An arginine on a strand of bacterial aspartate 1-decarboxylase offers its positive charge to a 116-residue nanobody. The same site holds a second arginine, on a helix, and a stretch rich in proline and alanine.

Target sequence: MLRTLLKAKLRGGRLTGTELHYEGSIAIDRRLMEAADILAGEQVHVLNLSNGSRLITYAIPAPAASGALALRGAAARLGQTGDEVILLTYAQVDDLEARSFRSRVVHLGKHNRLAGKTPKRKA

Starting nanobody: EVQLQASGGGLVQAGGSLRLSCAASRSISSFVYMGWYRQAPGKQRELVASIDNDGFKIYPDSVKGRFAISRDNAENTVYLQMNSLKPEDTAVYYCNTLTRRQREFWGQGTQVTVSS

This is the structural model for those sequences.
Amino acid sequence: MLRTLLKAKLRGGRLTGTELHYEGSIAIDRRLMEAADILAGEQVHVLNLSNGSRLITYAIPAPAASGALALRGAAARLGQTGDEVILLTYAQVDDLEARSFRSRVVHLGKHNRLAGKTPKRKA
Amino acid sequence: EVQLQASGGGLVQAGGSLRLSCAASRSISSFVYMGWYRQAPGKQRELVASIDNDGFKIYPDSVKGRFAISRDNAENTVYLQMNSLKPEDTAVYYCNTLTRRQREFWGQGTQVTVSS
Repeated sequence: MLRTLLKAKLRGGRLTGTELHYEGSIAIDRRLMEAADILAGEQVHVLNLSNGSRLITYAIPAPAASGALALRGAAARLGQTGDEVILLTYAQVDDLEARSFRSRVVHLGKHNRLAGKTPKRKA
Repeated sequence: EVQLQASGGGLVQAGGSLRLSCAASRSISSFVYMGWYRQAPGKQRELVASIDNDGFKIYPDSVKGRFAISRDNAENTVYLQMNSLKPEDTAVYYCNTLTRRQREFWGQGTQVTVSS
């Protein structure tokens, strides 16, 4: 039996652009893709916290450390620059592997930069 | 395997312009994107412009409206036109590319110095 499990989640991101007249996708800073183990062409769900929409598209790499999270093509109709978004990817995993499968959660800070993996500890 | 040669840096007064060039050893139409980064002493390297195979361009807010990236596929060269330069634009500028195999290559840096 295959289960569809959350593979990766990018939290705290903000859209950096929209462009209707390009090939449809979401352009994602490749540092973020590498941190979340997202491959070029992989299916991505974009949850828009600013307007409540959810869309499904695919990832294209944007330059590393660009902070890019840009909706292109038809997806551009479902957001605008500055919108807060969550990106999700899923995997189909067989039942045995699912018991040890671990999702990856990536936290984004200012300018969509990778935030520290360990939460800041306070004395 | 990919060689990138950056040129065009120099000393310029604030408000001036420079044009950087990045010549590639292979056809640039085969790259996923080409771009320019800069790094000032003690700071992290940051993107200043990129252009992908579809012609989609990315600029950070710090240079938007002042810098323009373009490419010439016949010359295998990407250009960065830098206008209205400010002292904070002073840095070593590097061009880079991402290939379809997800391999990143970097050119040698070219120094840009903007005096006030």

All structures and binding outcomes here are computational estimates, and none has been measured. Residues are numbered sequentially along each chain, not by an antibody scheme. Every swap is made in the binder, and each round is compared with the parent sequence, meaning the best design so far.

Q: Might the Y33L variant be expected to bind the target more poorly?

A: Yes, poorer binding is expected. In CDR1, Y33 lies against target R30, P61, A62 and P63, whereas leucine reaches only the last two. The binder's framework Y37 also loses its hydrogen bond to the backbone of target A64. Leucine seems to cover too little of this surface, and the swap is dropped.

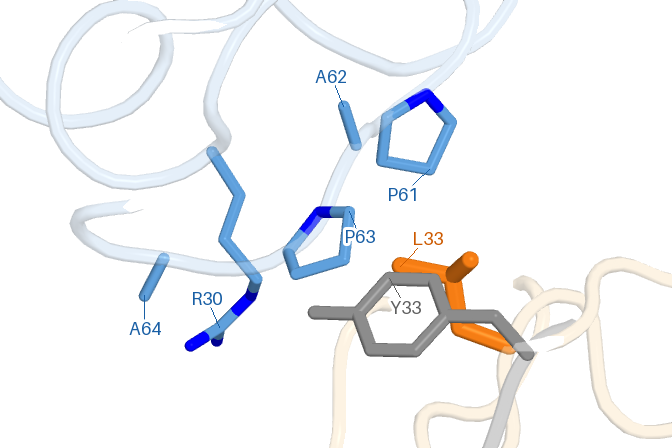
Y33L is shown by target R30 and P61 to A64, with the old side chain gray, the new one orange and target residues blue. Dashes in these pictures mark polar contacts in a single prediction; some don't hold up in repeat predictions, and the text doesn't count them.

Q: How does Y33L+D52P affect the thermodynamic favourability of binding?

A: It is predicted to fall steeply, and the parent sequence stays. No reliable bound arrangement emerges, so the new contacts are unknown. Proline cannot keep the salt bridge from D52, in CDR2, to target R72, which may add to the cost of Y33L.

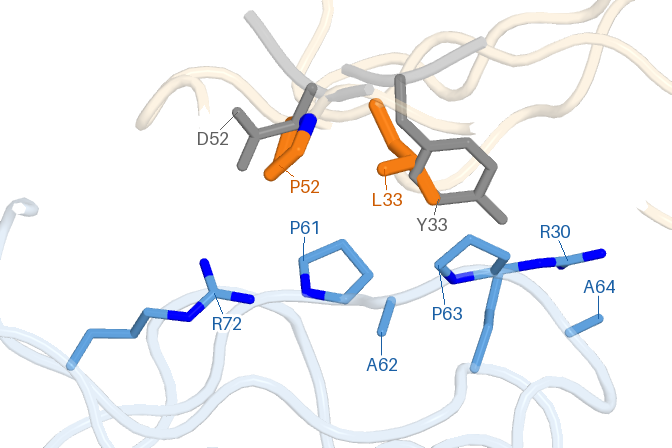
Y33L+D52P is shown with target R30, P61 to A64 and R72.

Q: Would L98W+Q102W likely compromise the binder's hold on the target?

A: Yes, a severe loss is predicted, and neither swap is kept. In CDR3, L98 rests on target R30 and P61, while Q102 only grazes that area. The variant cannot be placed with confidence. Two tryptophans may be too bulky here, but no contacts confirm this.

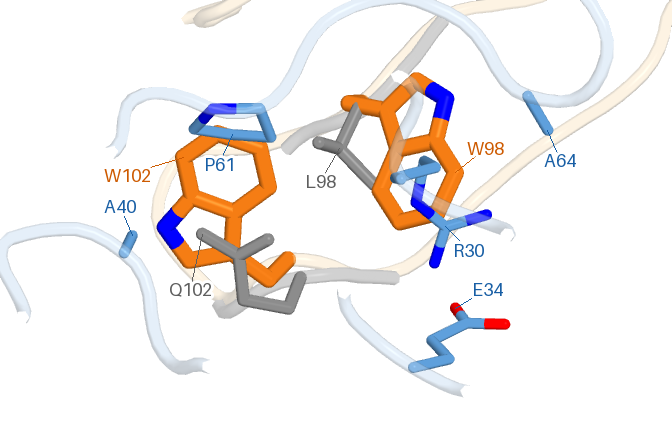
L98W+Q102W is overlaid on the parent's pose near target R30, A40 and P61.

Q: If we swap in Y33E+Q102I, does the binder hold on any differently?

A: Yes, it is expected to lose much of its hold, so the pair is discarded. How it would sit is uncertain. Glutamate plausibly makes a poor substitute for a ring against the target's prolines, though the CDR3 swap may contribute too.

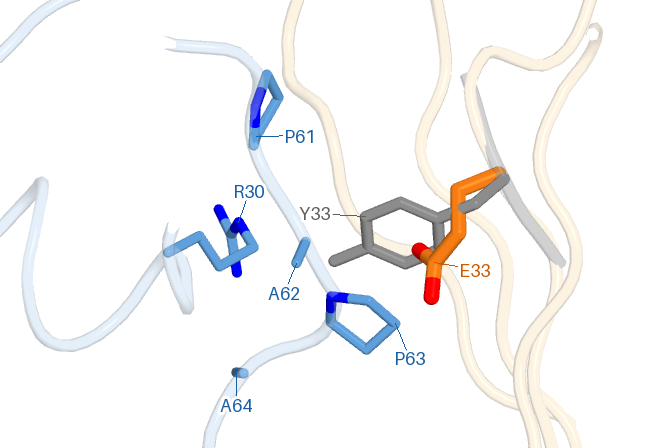
Y33E is overlaid on the parent's pose beside target R30 and P61 to A64.

Q: What happens to binding when the binder carries D52Q+D54Y?

A: Predicted binding deteriorates, and both CDR2 aspartates stay. Each forms a salt bridge with target R72. In their place, Q52 only brushes the target and Y54 leans on target Y22 and R72. Removing both negative charges probably costs more than the new packing returns.

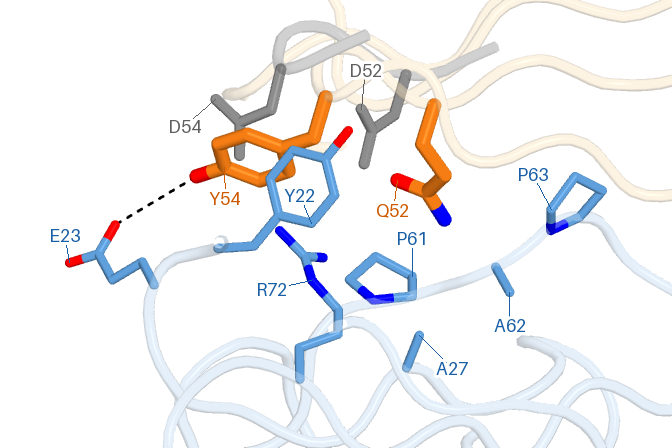
D52Q+D54Y appears with target residues including Y22, E23 and R72.

Q: How would you characterise the impact of Y33W on the bound state?

A: The modelled bound state is destabilised, so tyrosine stays. Tryptophan keeps contact with target A62 and P63 and hydrogen-bonds to the P61 backbone, but leaves R30. Although binder I58, Q102 and E104 gain packing, the larger ring apparently fits less well.

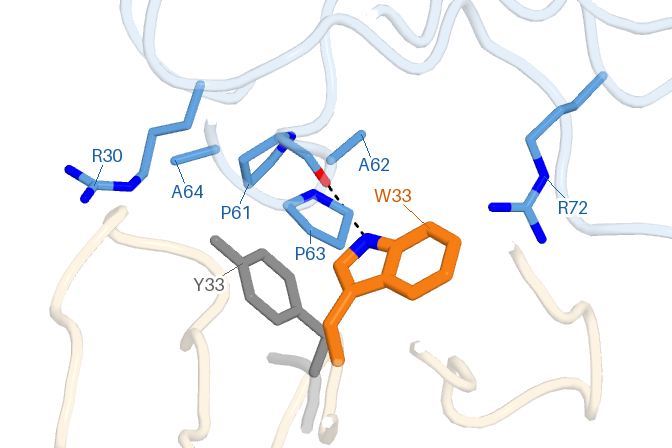
Y33W is drawn with target R30, P61 to A64 and R72.

Q: Might F56V be expected to weaken binding?

A: No; it is predicted to bind better, and F56V enters the parent sequence. In CDR2, phenylalanine touches target E19, Y22, A70 and R72, while valine keeps only E19 and Y22. The contacts alone do not explain the gain.

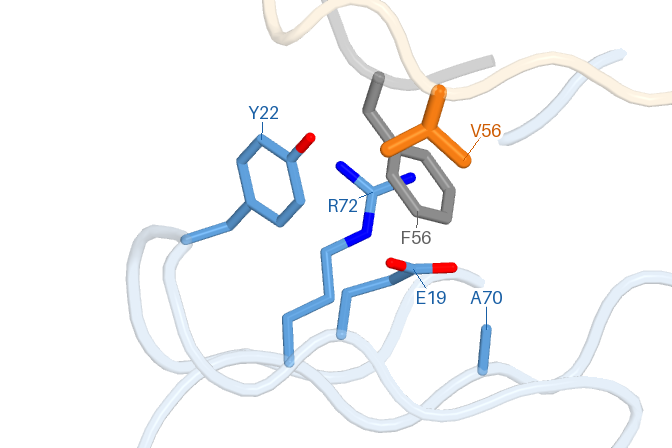
F56V is shown with target E19, Y22, A70 and R72.

Q: How is the favourability of binding affected by Y33E+D54N?

A: It drops sharply in the prediction, with no dependable model of the complex, and both swaps are set aside. Y33E removes the ring lying on target R30, A62 and P63, and D54N removes a charge paired with target R72. Either could contribute.

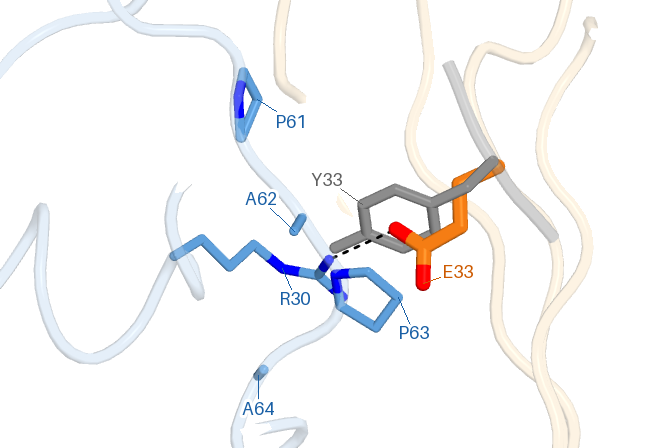
Y33E appears beside target R30 and P61 to A64.

Q: Would V32Y+S50G+L98Y be likely to loosen the binder's hold?

A: Unlikely; the hold is predicted to tighten, and all three swaps are carried forward. In CDR1, V32 hardly reaches target P61, whereas Y32 lies against A40, I60 and P61. Binder Y98 keeps leucine's partners, target R30 and P61, and position 50 in CDR2 still only skims target P63.

The unchanged binder Y33 gains packing on target P61 and hydrogen bonds to R30 and the A64 backbone. The swaps may together seat this ring better, but none can be credited alone.

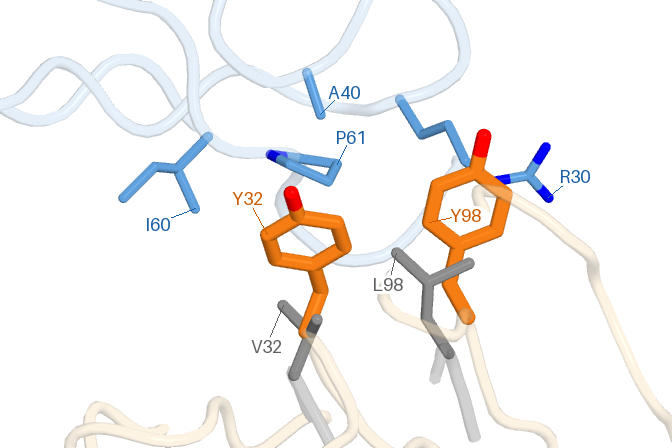
V32Y+L98Y is shown with target R30, A40, I60 and P61.

Q: With Y33I+G50L+E104V swapped in, does the binder hold on any differently?

A: Yes, its predicted hold is far weaker, and the parent sequence stands. No trustworthy placement is found. Isoleucine cannot make the side-chain hydrogen bonds of Y33, and valine cannot keep the salt bridge from E104, in CDR3, to target R30. Leucine might also crowd target P63.

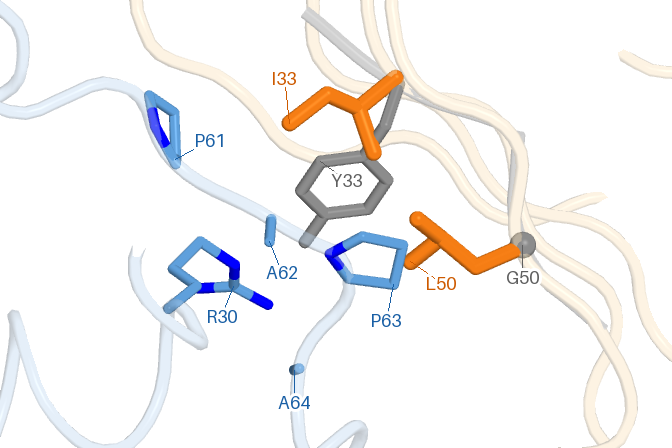
Y33I+G50L is overlaid on the parent's pose by target R30 and P61 to A64.

Q: What becomes of binding when the binder carries D54Q+I58Y?

A: Binding is expected to improve, and both CDR2 swaps join the parent sequence. Q54 gives up the salt bridge to target R72 but keeps Y22, adding packing on E23 and a hydrogen bond to its backbone. Where I58 meets only target S66, Y58 spans A62, P63, S66 and A68 and hydrogen-bonds to R72. A neutral amide may suit the neighbourhood of acidic E23 while tyrosine gives the arginine another partner, though their shares cannot be separated.

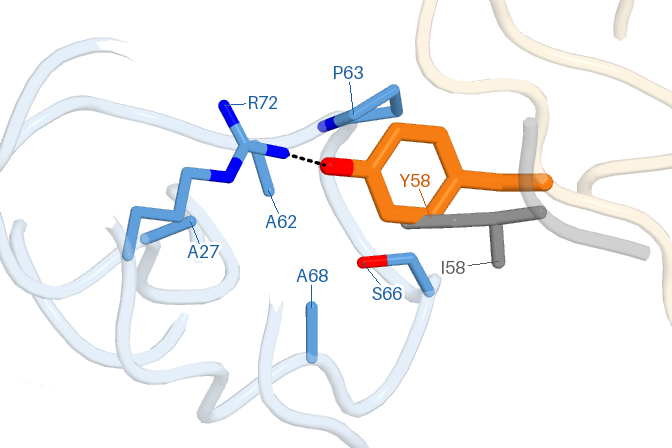
I58Y is drawn with target A27, A62, P63, S66, A68 and R72.

Q: What impact does Y32V+Y33F+Q54N have on the bound state?

A: The computed bound state is greatly destabilised, and nothing is kept. V32 loses target A40, and N54 stops packing against target E23. F33 still covers target P61 to P63 but loses R30 and the hydrogen bond to A64. Binder Q102 also lets go of target L39 and A40. The missing hydroxyl at position 33 is one plausible cause among several.

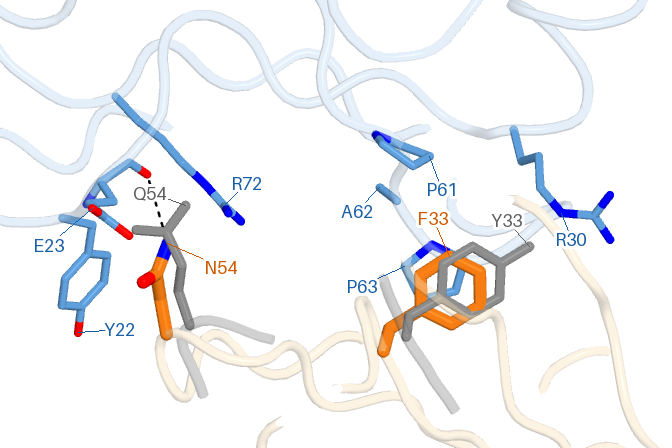
Y33F+Q54N appears with target Y22, E23, R30, P61 to P63 and R72.

Q: Might the Y33Q variant be expected to bind less well?

A: Yes, weaker binding is predicted, so Y33 remains. Glutamine hydrogen-bonds to the backbone of target P61 and A62 and touches A62 and P63, but gives up the bonds to R30 and A64. New polar contacts apparently cannot replace tyrosine's combination of a broad ring and a hydroxyl.

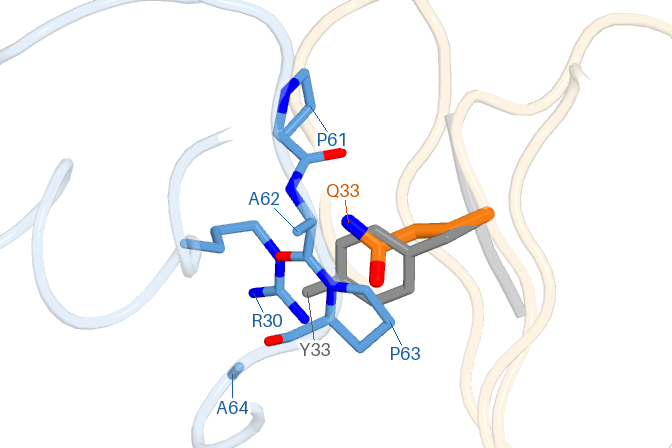
Y33Q is shown beside target R30 and P61 to A64.

Q: How does the favourability of binding respond to Y33M+G50A+E104D?

A: It is computed to go down, and the swaps are dropped. M33 covers target P61 to P63 without tyrosine's hydrogen bonds, and A50 now meets target P63. D104 preserves the salt bridge to target R30 but sits near the like charge of target E34. Lost bonds and repulsion could both matter.

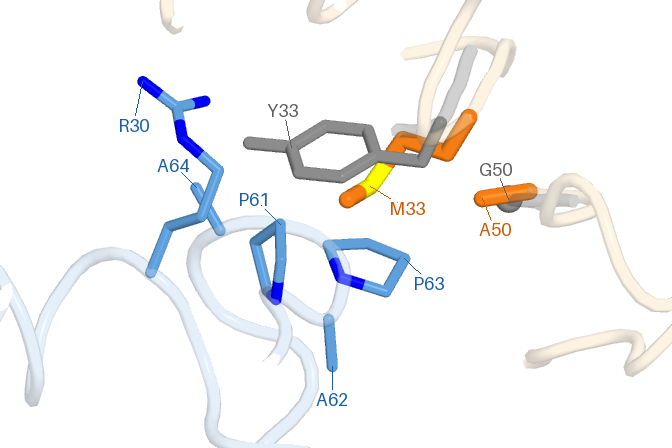
Y33M+G50A is drawn with target R30 and P61 to A64.

Q: Would Q54N+Q102G likely compromise the hold on the target?

A: Unlikely; the predicted hold stays about the same, and the parent sequence is retained. N54 keeps target Y22 but loses E23. G102 gives up packing on target L39 and A40 and a hydrogen bond to the A40 backbone. These contacts seem to add little, unless other shifts offset their loss.

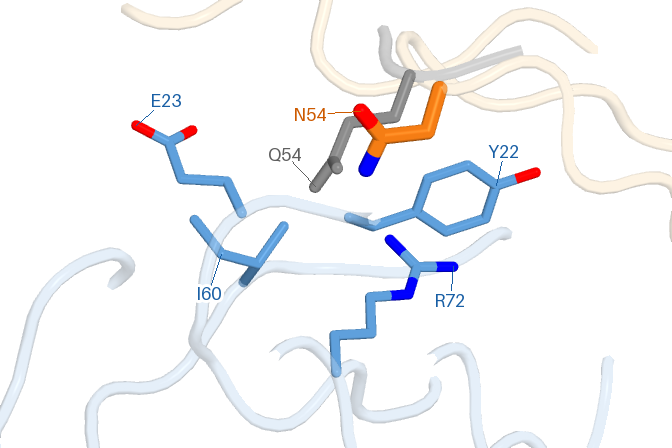
Q54N appears with target Y22, E23, I60 and R72.

Q: If we swap in Y33I+Y58L, does the binder's hold change?

A: Yes, it is predicted to loosen, so both tyrosines stay. I33 retains target P61 to P63 but loses R30 and A64, and L58 reaches only target P63. These aliphatic side chains cover less surface and form no hydrogen bonds, which probably explains the decline.

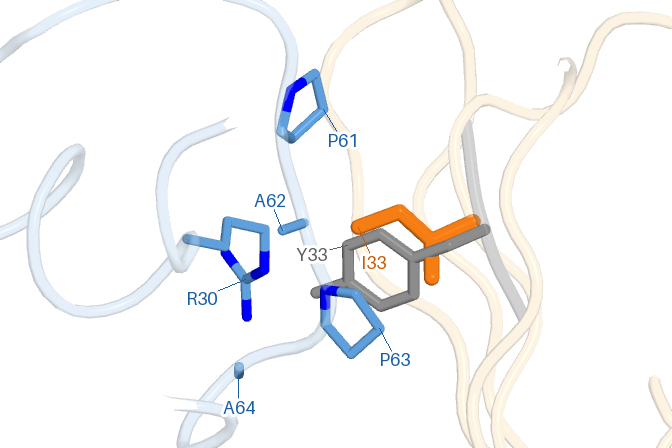
Y33I is shown by target R30 and P61 to A64.

Q: What happens to binding with Y32L+Y33Q?

A: Binding is expected to deteriorate, and the pair is left behind. L32 keeps target P61 but loses A40. Q33 hydrogen-bonds to target R30 and the backbone of P61 and A62, though no longer to A64. Binder Q54 trades its bond to target E23 for one to R72. Bonding to the arginines seems insufficient to make up for the two lost rings.

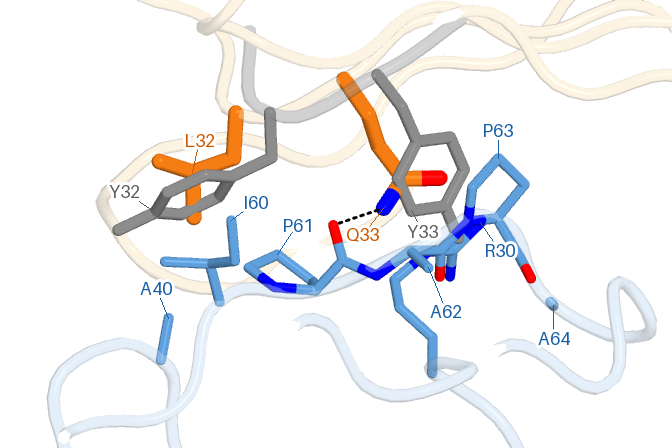
Y32L+Y33Q is drawn with target R30, A40 and I60 to A64.

Q: How would you describe the effect of V56I on the bound state?

A: Its predicted stability is essentially unaltered, and valine stays. In the current parent sequence V56 touches target Y22 and R72, and isoleucine adds E19. One more carbon against a charged residue appears to bring little.

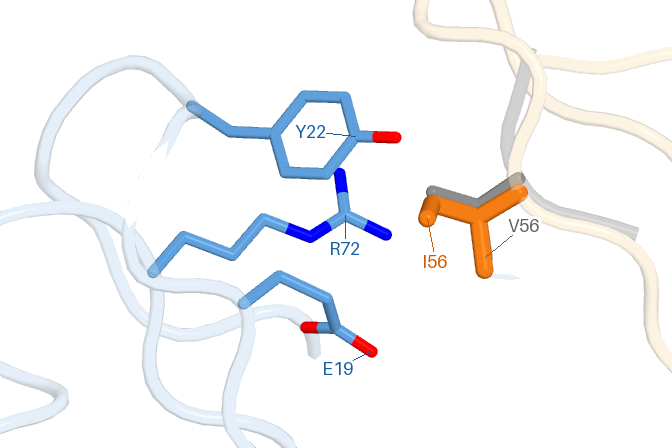
V56I appears with target E19, Y22 and R72.

Q: Might Y32M+G50I+Q54Y be expected to bind more poorly?

A: Yes, much poorer binding is expected, and none of the swaps is adopted. M32 loses target A40, Y54 loses target E23, and I50 presses on target P63. Binder Y33 loses its packing on target R30 and P61 and its bond to A64. Bulk at position 50 may displace that ring, but this round does not isolate the cause.

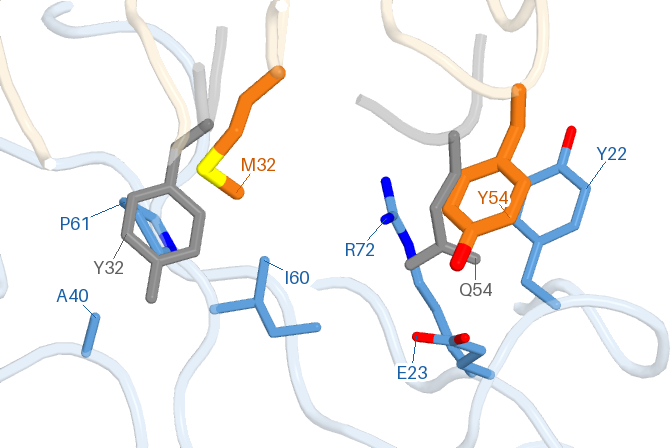
Y32M+Q54Y is shown with target Y22, E23, A40, I60, P61 and R72.

The best design overall carries V32Y+S50G+D54Q+F56V+I58Y+L98Y. It is predicted to bind far better than the starting nanobody, and its interface is modelled with confidence.

Final sequence: EVQLQASGGGLVQAGGSLRLSCAASRSISSFYYMGWYRQAPGKQRELVAGIDNQGVKYYPDSVKGRFAISRDNAENTVYLQMNSLKPEDTAVYYCNTYTRRQREFWGQGTQVTVSS

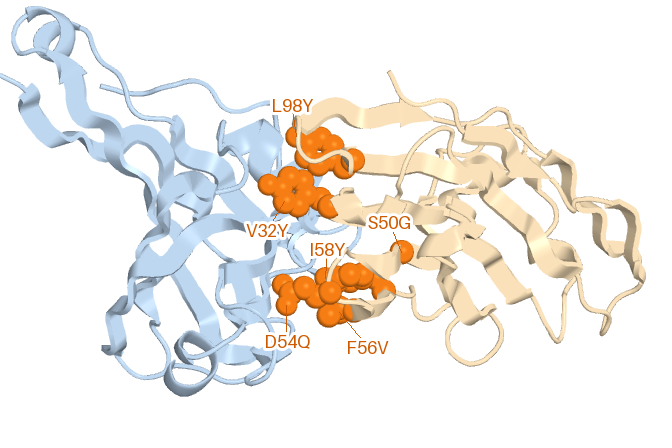
The whole final complex shows the target in pale blue, the binder in pale orange and the side chains that differ from the start as orange spheres.

The predictions favour a binder that covers the target's P61 to P63 stretch with tyrosines and gives both arginines polar partners. Binder Y33 has the strongest support: it lies along that stretch and hydrogen-bonds to target R30 and the A64 backbone, and leucine, tryptophan and glutamine each fare worse as single swaps. Binder Y32, Y58 and Y98 extend the aromatic cover, although each arrives alongside other swaps. Framework Y37 and L47 meet the target loop from P63 to S66.

The favoured design also keeps two acids, binder D52 facing target R72 and binder E104 facing target R30. At binder position 56, valine is preferred to phenylalanine, and isoleucine does about as well as valine. A neutral amide appears to suit position 54, and the contacts of Q102 look dispensable. Glycine is the safest choice at position 50, though larger residues are compared with it only in combinations. The predictions argue against replacing Y33, removing both CDR2 aspartates together, or putting tryptophan at both 98 and 102.